Mutations in a minibinder against a gammaproteobacterial anti-anti-sigma factor

The binder covered a broad surface of the target, an anti-anti-sigma factor from Gammaproteobacteria. This surface combined an exposed strand edge with several helices, where hydrophobic side chains lay among charged ones. The binder, a 69-residue miniprotein, met it mainly through its first strand and its helix.

Target sequence: MRPGQILVADHAGVYVIKMVGDVRLTLCISFDQFIDTMFSRDDFCDVMFDLSEAEAIDSTTLGLMAKIALQGREEKGITPVIFSNNDSINRLLQTMGFQEIFTIVSDLEAPVQPEQPLAMDATEEQQVKEKVIEAHKILMGLNQDNRETFRNLVKMLEER

Starting binder sequence: MKKDDIYYFDFYLDVKEDTFALEFIRINPDGGVEVYRVSEKPKGDFDIKEYFKRLFKRLEEEYYPEIFR

Modelled complex:
Amino acid sequence: MRPGQILVADHAGVYVIKMVGDVRLTLCISFDQFIDTMFSRDDFCDVMFDLSEAEAIDSTTLGLMAKIALQGREEKGITPVIFSNNDSINRLLQTMGFQEIFTIVSDLEAPVQPEQPLAMDATEEQQVKEKVIEAHKILMGLNQDNRETFRNLVKMLEER
Amino acid sequence: MKKDDIYYFDFYLDVKEDTFALEFIRINPDGGVEVYRVSEKPKGDFDIKEYFKRLFKRLEEEYYPEIFR
């Protein structure tokens, strides 16, 4: 499995975020920092995700994608697009309830192809744990099935 | 200050193997990393949330002393 990368680019305020390879916990801190940066831009107006080269994706990353969708709806009234043509990824997205907050498509014409990887800074493991908790609380907020699925995980992490 | 292990979970899809996995990760105070992994290939008649619940239960049952020490 290739090392994970999150590739980003923007074209006139439309951001394209591409997940490549093993996209899991090692990227969650830099991805969350990118979320803050993107929403801080005056010209930010839309975002889309390309999952076509992901070789692994975890629920923490999904929670951070949901953070973008919820904040984008609240601040800009947008519904982000996810490109995915893999059946297992599509089932994962549907089970998490992502069709309620994203438009999921099997073809994407992005205005730009991302080539810039997010920097992978040294991380403190307590920061990773806090981000795992935050991401799963976001997923739990989407619907009752997610809440029941992840409540014990979150409870265990918060008790210590 | 008291030094404690840091731990968290990672639930993920391995796209190439079409396999769901759950990892428990413990970081020891000296920086050592312990990883405990359970996985299962999907069956066509279960949803992915039932997979998570089953993997979580298996992780607890197989690695109880390591998780709850």

All structures and binding outcomes described here were predicted by computation, not measured.

In the starting design, binder residues F11, L13 and V15 formed backbone hydrogen bonds with target S59, I57 and E55. Binder I6 and Y8 lay against the target helix bearing E125 and K129, while binder Y7, F9, F52, F56 and F68 lined the target stretch from T149 to R160. Each trial mutated the best binder so far, called the incumbent, and was compared with it.

Trial 1. F20->W and F68->L left predicted binding essentially unchanged. On the binder's second strand, tryptophan rested against target L92 as phenylalanine had. At the end of the binder's helix, leucine only grazed target M156, suggesting that the fuller contact made by F68 was dispensable. The starting design remained the incumbent.

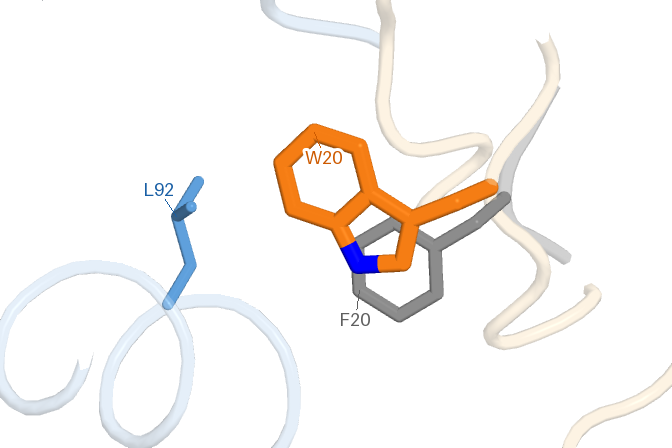
F20->W beside target L92, with the old side chain in gray, the new one in orange and the target in blue. Only one of the repeated predictions is pictured each time, with dashes for its possible hydrogen bonds; the text goes by what most predictions agree on, which may be fewer bonds.

Trial 2. Y12->D with I25->D produced a large predicted loss. Binder Y12, on the first strand, had lain against target R24 and D58. Aspartate kept both neighbours and formed a salt bridge with R24, but it replaced a broad ring with a negative charge near an acidic residue, a plausible cost. Binder I25 had only brushed target L25, and D25 made no lasting contact, although it may have destabilized the second strand. Neither mutation was kept.

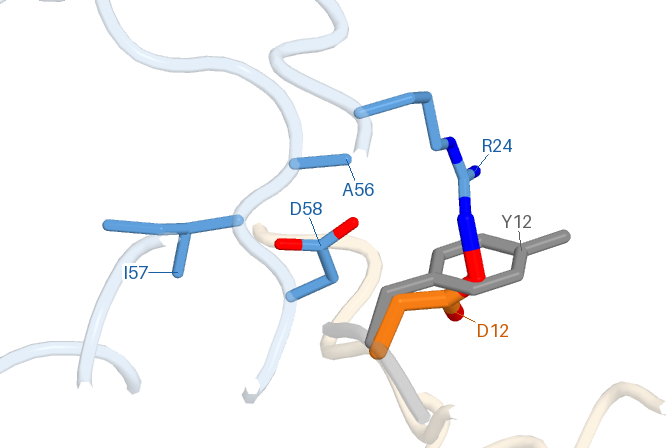
Y12->D with target R24, A56, I57 and D58.

Trial 3. V15->K and K53->N were predicted to be harmless, with no gain to carry forward. In the loop after the binder's first strand, lysine preserved the backbone pairing with target E55, exchanged contact with target I89 for N86, and hydrogen-bonded to the backbone of target A54. Binder position 53, on the helix, went from no stable contact to a marginal one with target T149.

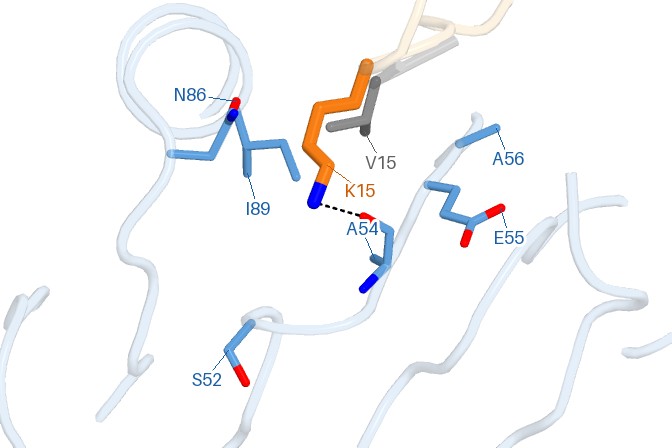
V15->K among target A54, E55, N86 and I89.

Trial 4. After I27->V and R69->Q, predicted affinity held steady. Valine, one carbon smaller and equally suited to a strand, still reached target E125. The binder's last residue had no persistent partner as either arginine or glutamine. The incumbent stood.

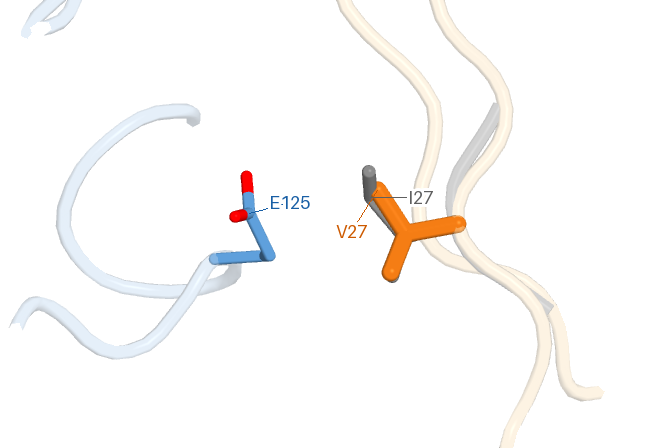
I27->V next to target E125.

Trial 5. D14->M together with K53->Y brought neither a predicted gain nor a loss, and the pair was set aside. Methionine touched target M1 just as aspartate had, so the charge at this end of the first strand seemed unimportant. Binder Y53 leaned on target T149 and hydrogen-bonded to the backbone of target E148, while nearby binder F56 lost target N152 and L153. These changes may have offset each other.

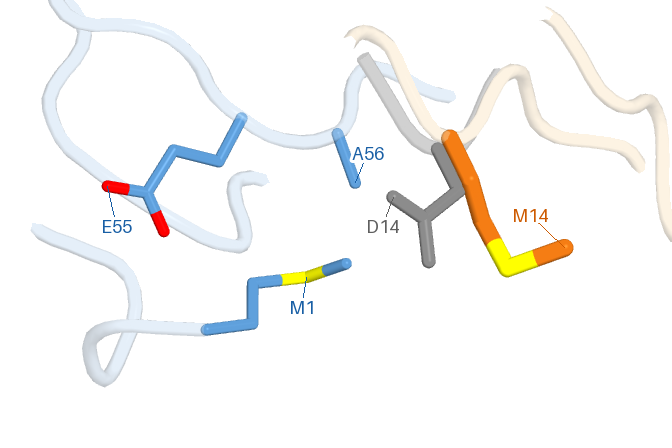
D14->M with target M1, E55 and A56.

Trial 6. With I6->Q and Y12->D, predicted affinity fell steeply, and the variant was dropped. Binder I6 had packed against target E125, Q126 and K129, whereas glutamine offered only a hydrogen bond to K129. Binder D12 again paired with target R24, but binder D10 lost its own salt bridge to that arginine. The recurrence of a large loss cast suspicion on Y12->D, although the lost isoleucine packing could also have contributed.

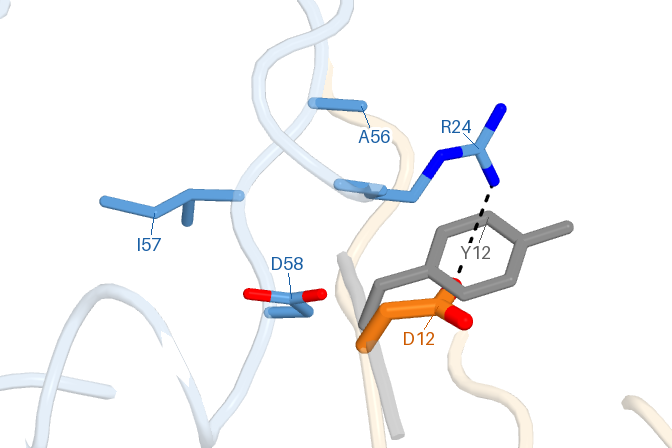
Y12->D facing target R24 and the strand from A56 to D58.

Trial 7. D5->N and D14->E made no appreciable difference to predicted binding and were not retained. Binder position 5, in a loop, had no stable target contact in either form, and glutamate at position 14 stayed against target M1. Binder Y7 moved its hydrogen bond from the backbone of target M156 to target R160, at no evident net cost.

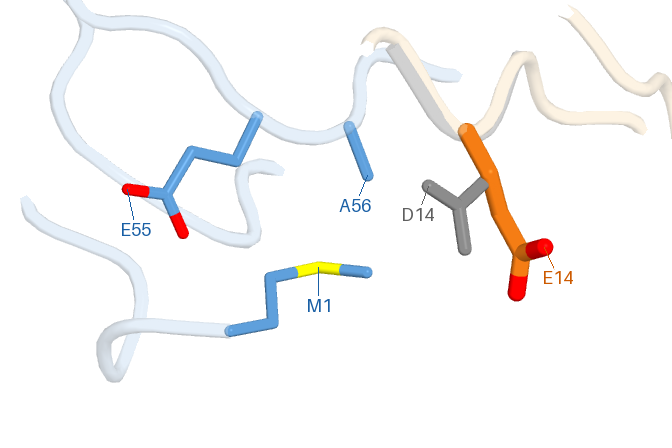
D14->E near target M1, E55 and A56.

Trial 8. The pair F11->L and E60->I was predicted to be harmless, and the incumbent stayed. Leucine maintained the backbone pairing with target S59 and also reached target F150, so an aromatic ring appeared unnecessary at binder position 11. Position 60, on the binder's helix, remained off the interface.

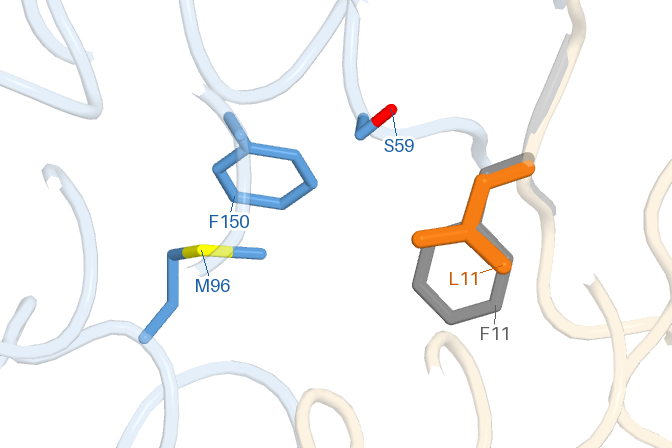
F11->L with target S59, M96 and F150.

Trial 9. F11->R combined with Y12->D greatly reduced predicted binding and was rejected. The original rings had contacted target S59, R24 and D58, but the variant could not be placed reliably on the target, so its contacts were unknown. Two adjacent charges in place of aromatic residues may have disrupted the centre of the pairing strand.

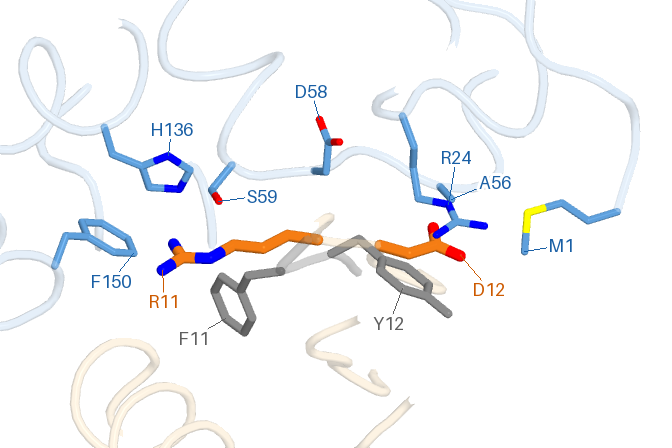
F11->R and Y12->D, laid onto the incumbent's pose, with target R24, D58, S59, H136 and F150.

Trial 10. L13->Y and V15->Y left predicted affinity about where it was, and neither was adopted. Binder Y13 retained target S88 but gave up the leucine's hydrophobic contacts with target I89 and L92. Binder Y15 spread more widely than valine, covering target A54 through I57, N86 and I89, which perhaps compensated. Both backbone pairings survived.

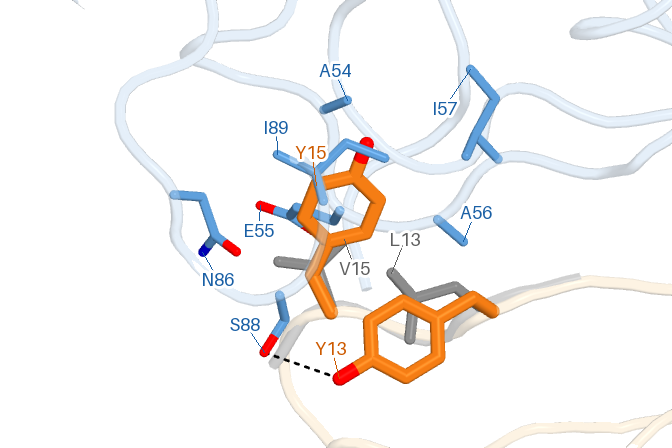
L13->Y and V15->Y along target A54 to I57, N86, S88 and I89.

Trial 11. Y7->T and Y8->D were predicted to be very harmful and were discarded. Binder Y7 had packed against target L157 and R160 and hydrogen-bonded to the M156 backbone, whereas threonine hardly reached the target. Binder Y8 had covered target L25, V128 and K129 and hydrogen-bonded to E125, whereas aspartate made only a hydrogen bond to the K129 backbone. Binder I6 and F9 also lost contacts. The short polar replacements probably could not cover this partly hydrophobic patch.

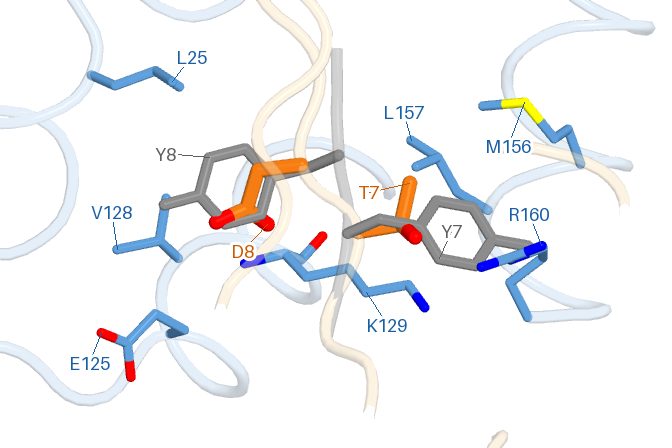
Y7->T and Y8->D with target L25, E125, V128, K129, M156, L157 and R160.

Trial 12. F9->L with Y12->N gave a large predicted loss, leaving the incumbent in place. Leucine held target L153 and M156 but no longer reached L157. Asparagine stayed beside target R24 and D58, and binder Y8 lost its hydrogen bond to target E125. Because asparagine is neutral, the missing ring offered a broader explanation than charge for the losses involving position 12, though the share due to F9->L was unresolved.

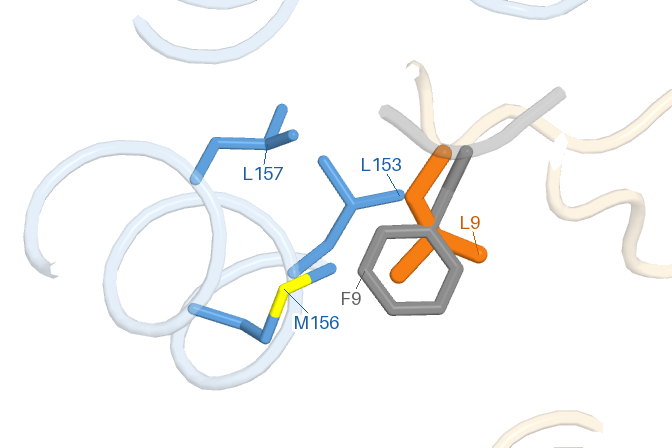
F9->L against target L153, M156 and L157.

Trial 13. Under F11->Y and Y12->F, predicted binding was reduced, and the swap was not kept. Binder Y11 preserved the backbone bond to target S59, but its packing shifted to target F150 and L153, a nonpolar setting that may suit a hydroxyl poorly. Binder F52 lost contact with that same L153. Binder F12 retained target R24 and D58, and the milder loss than in variants carrying D12 or N12 was consistent with a useful role for the ring.

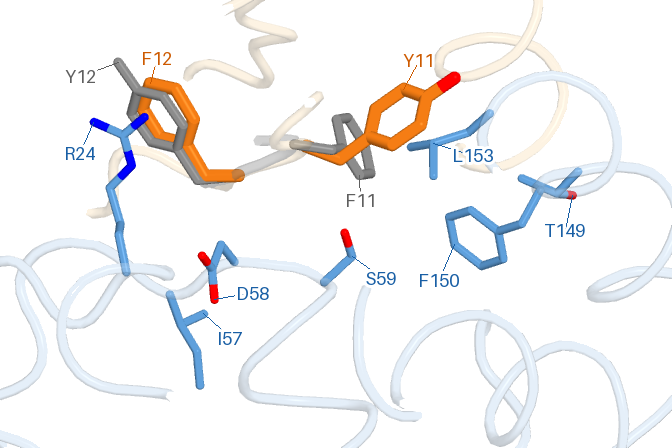
F11->Y and Y12->F with target R24, D58, S59, F150 and L153.

Trial 14. E23->K and F52->L were predicted to be harmful and went no further. The charge reversal on the binder's second strand removed a salt bridge with target R24, and lysine found no stable partner. On the binder's helix, leucine touched the same target residues as phenylalanine, T149, F150 and L153, with a smaller side chain. Either the lost charge pair or thinner packing could have been responsible.

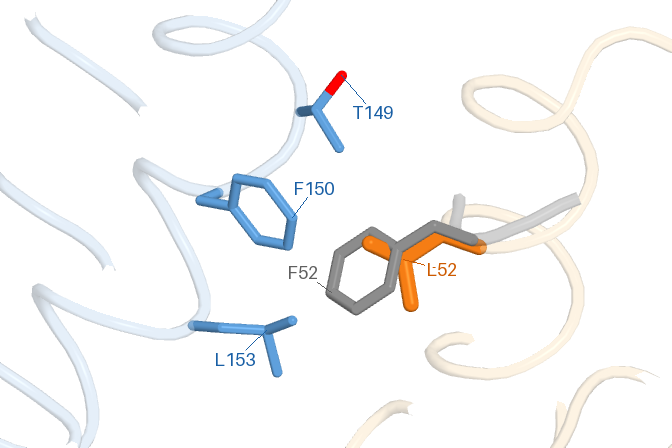
F52->L against target T149, F150 and L153.

Trial 15. With V15->A and I48->V, predicted affinity rose, and the variant became the incumbent. Alanine kept the backbone bond to target E55 and the packing against E55 and I89. On the binder's helix, I48 had touched target R91, L92 and T95, while valine settled against T95 and M96. Binder K49 gained a salt bridge with target E148, and binder F56 slipped off target N152 and L153. Smaller side chains may have let the binder seat differently, but the contacts did not clearly explain the gain.

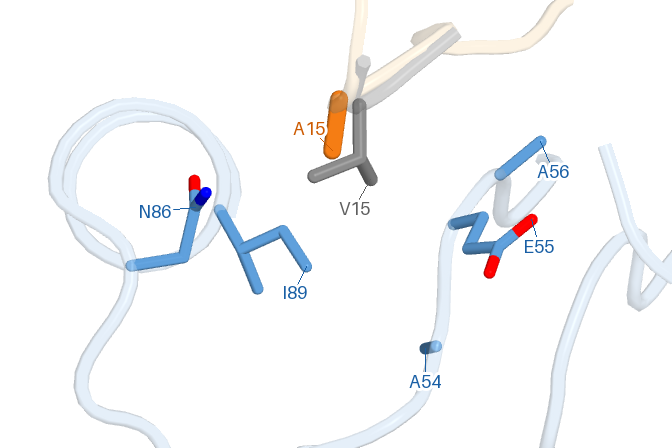
V15->A among target A54, E55, A56, N86 and I89.

Trial 16. F11->Y and K49->R led to a predicted loss against the new incumbent and were not carried forward. Binder F11 now touched target F150, and tyrosine extended that contact to L153. Arginine kept the salt bridge with target D145 and touched T95 but lost the bridge with E148, while binder V48 came away from target M96. This second loss involving Y11 supported the idea of a poorly accommodated hydroxyl without isolating it.

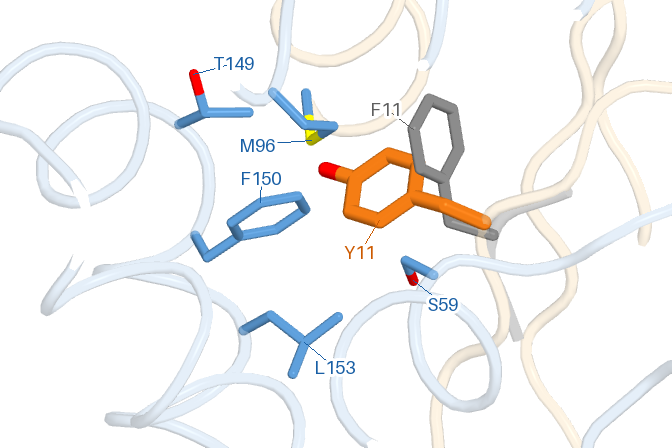
F11->Y with target S59, M96, T149, F150 and L153.

Trial 17. Following K16->H and I67->W, predicted affinity fell, so the incumbent was retained. Histidine in the binder's loop lay against target E55 as lysine had, and tryptophan near the end of the helix, like isoleucine, only skimmed target M156. These local contacts explained little. Weaker charge attraction to E55 was one possibility, as was the packing lost elsewhere by binder F11, F20 and V48.

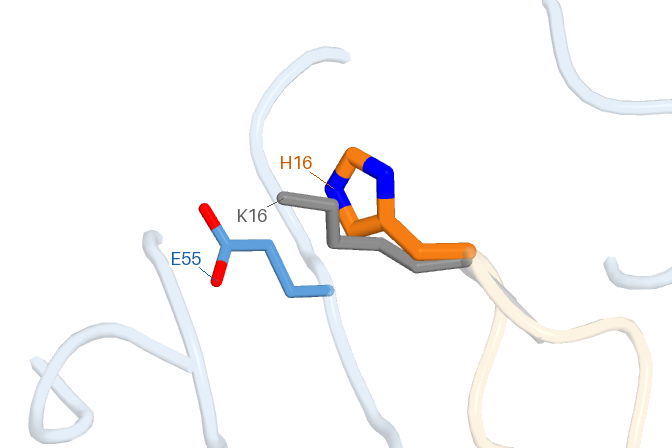
K16->H next to target E55.

Trial 18. G44->P and F56->W were predicted to be helpful, and both were adopted. In the incumbent, binder F56 only grazed target M156, whereas the larger tryptophan packed against target N152 and L153. Proline, like glycine, scarcely met target R91, but it may have stiffened the loop before the binder's helix. Binder K49 lost its salt bridge with target E148 and gained a hydrogen bond to the target T95 backbone. Neither mutation could be credited alone, particularly as contact from position 56 to N152 and L153 had not tracked earlier outcomes.

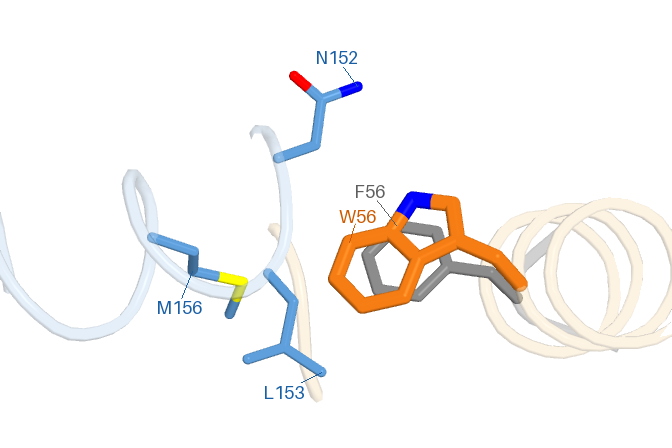
F56->W with target N152, L153 and M156.

The best design overall came from trial 18 and carried V15->A, G44->P, I48->V and F56->W. Its predicted binding was greatly improved over the start, and its interface was modelled with confidence.

Final binder sequence: MKKDDIYYFDFYLDAKEDTFALEFIRINPDGGVEVYRVSEKPKPDFDVKEYFKRLWKRLEEEYYPEIFR

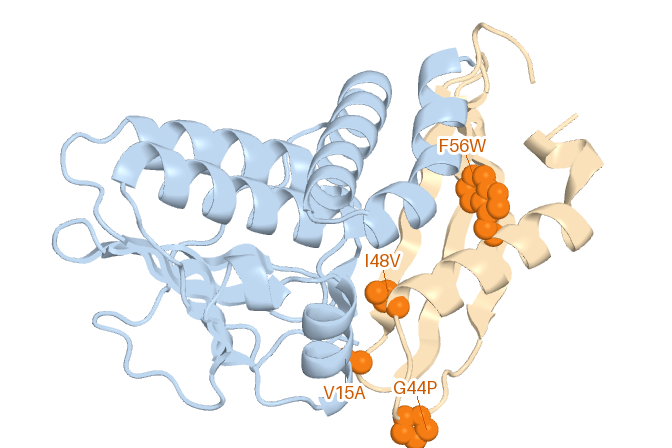
The whole final complex, with the target in pale blue, the binder in pale orange and the side chains that differ from the start as orange spheres.

Taken together, the predictions favored a binder whose backbone at positions 11, 13 and 15 paired with target S59, I57 and E55, supported by large side chains along the same strand. These were binder I6 and Y8 against the target helix around K129, binder Y7 and F9 against target M156 and L157, and binder Y12 over target R24 and D58. Acidic binder residues D10 and E23 complemented target R24, and position 11 accepted nonpolar phenylalanine or leucine. On the binder's helix, the favored arrangement placed a compact V48 against target L92, T95 and M96, with aromatic F52 and W56 along target T149 to L153, accompanied by A15 and P44 in the binder's loops. Binder positions 14, 15 and 53 tolerated varied chemistry.

Because mutations came in pairs, these preferences remained inferences. The predictions most strongly disfavored variants with small polar or acidic residues in place of binder tyrosines 7, 8 and 12, even when a new salt bridge formed. They also disfavored those with tyrosine or arginine at position 11, and the pairs E23->K with F52->L and K16->H with I67->W.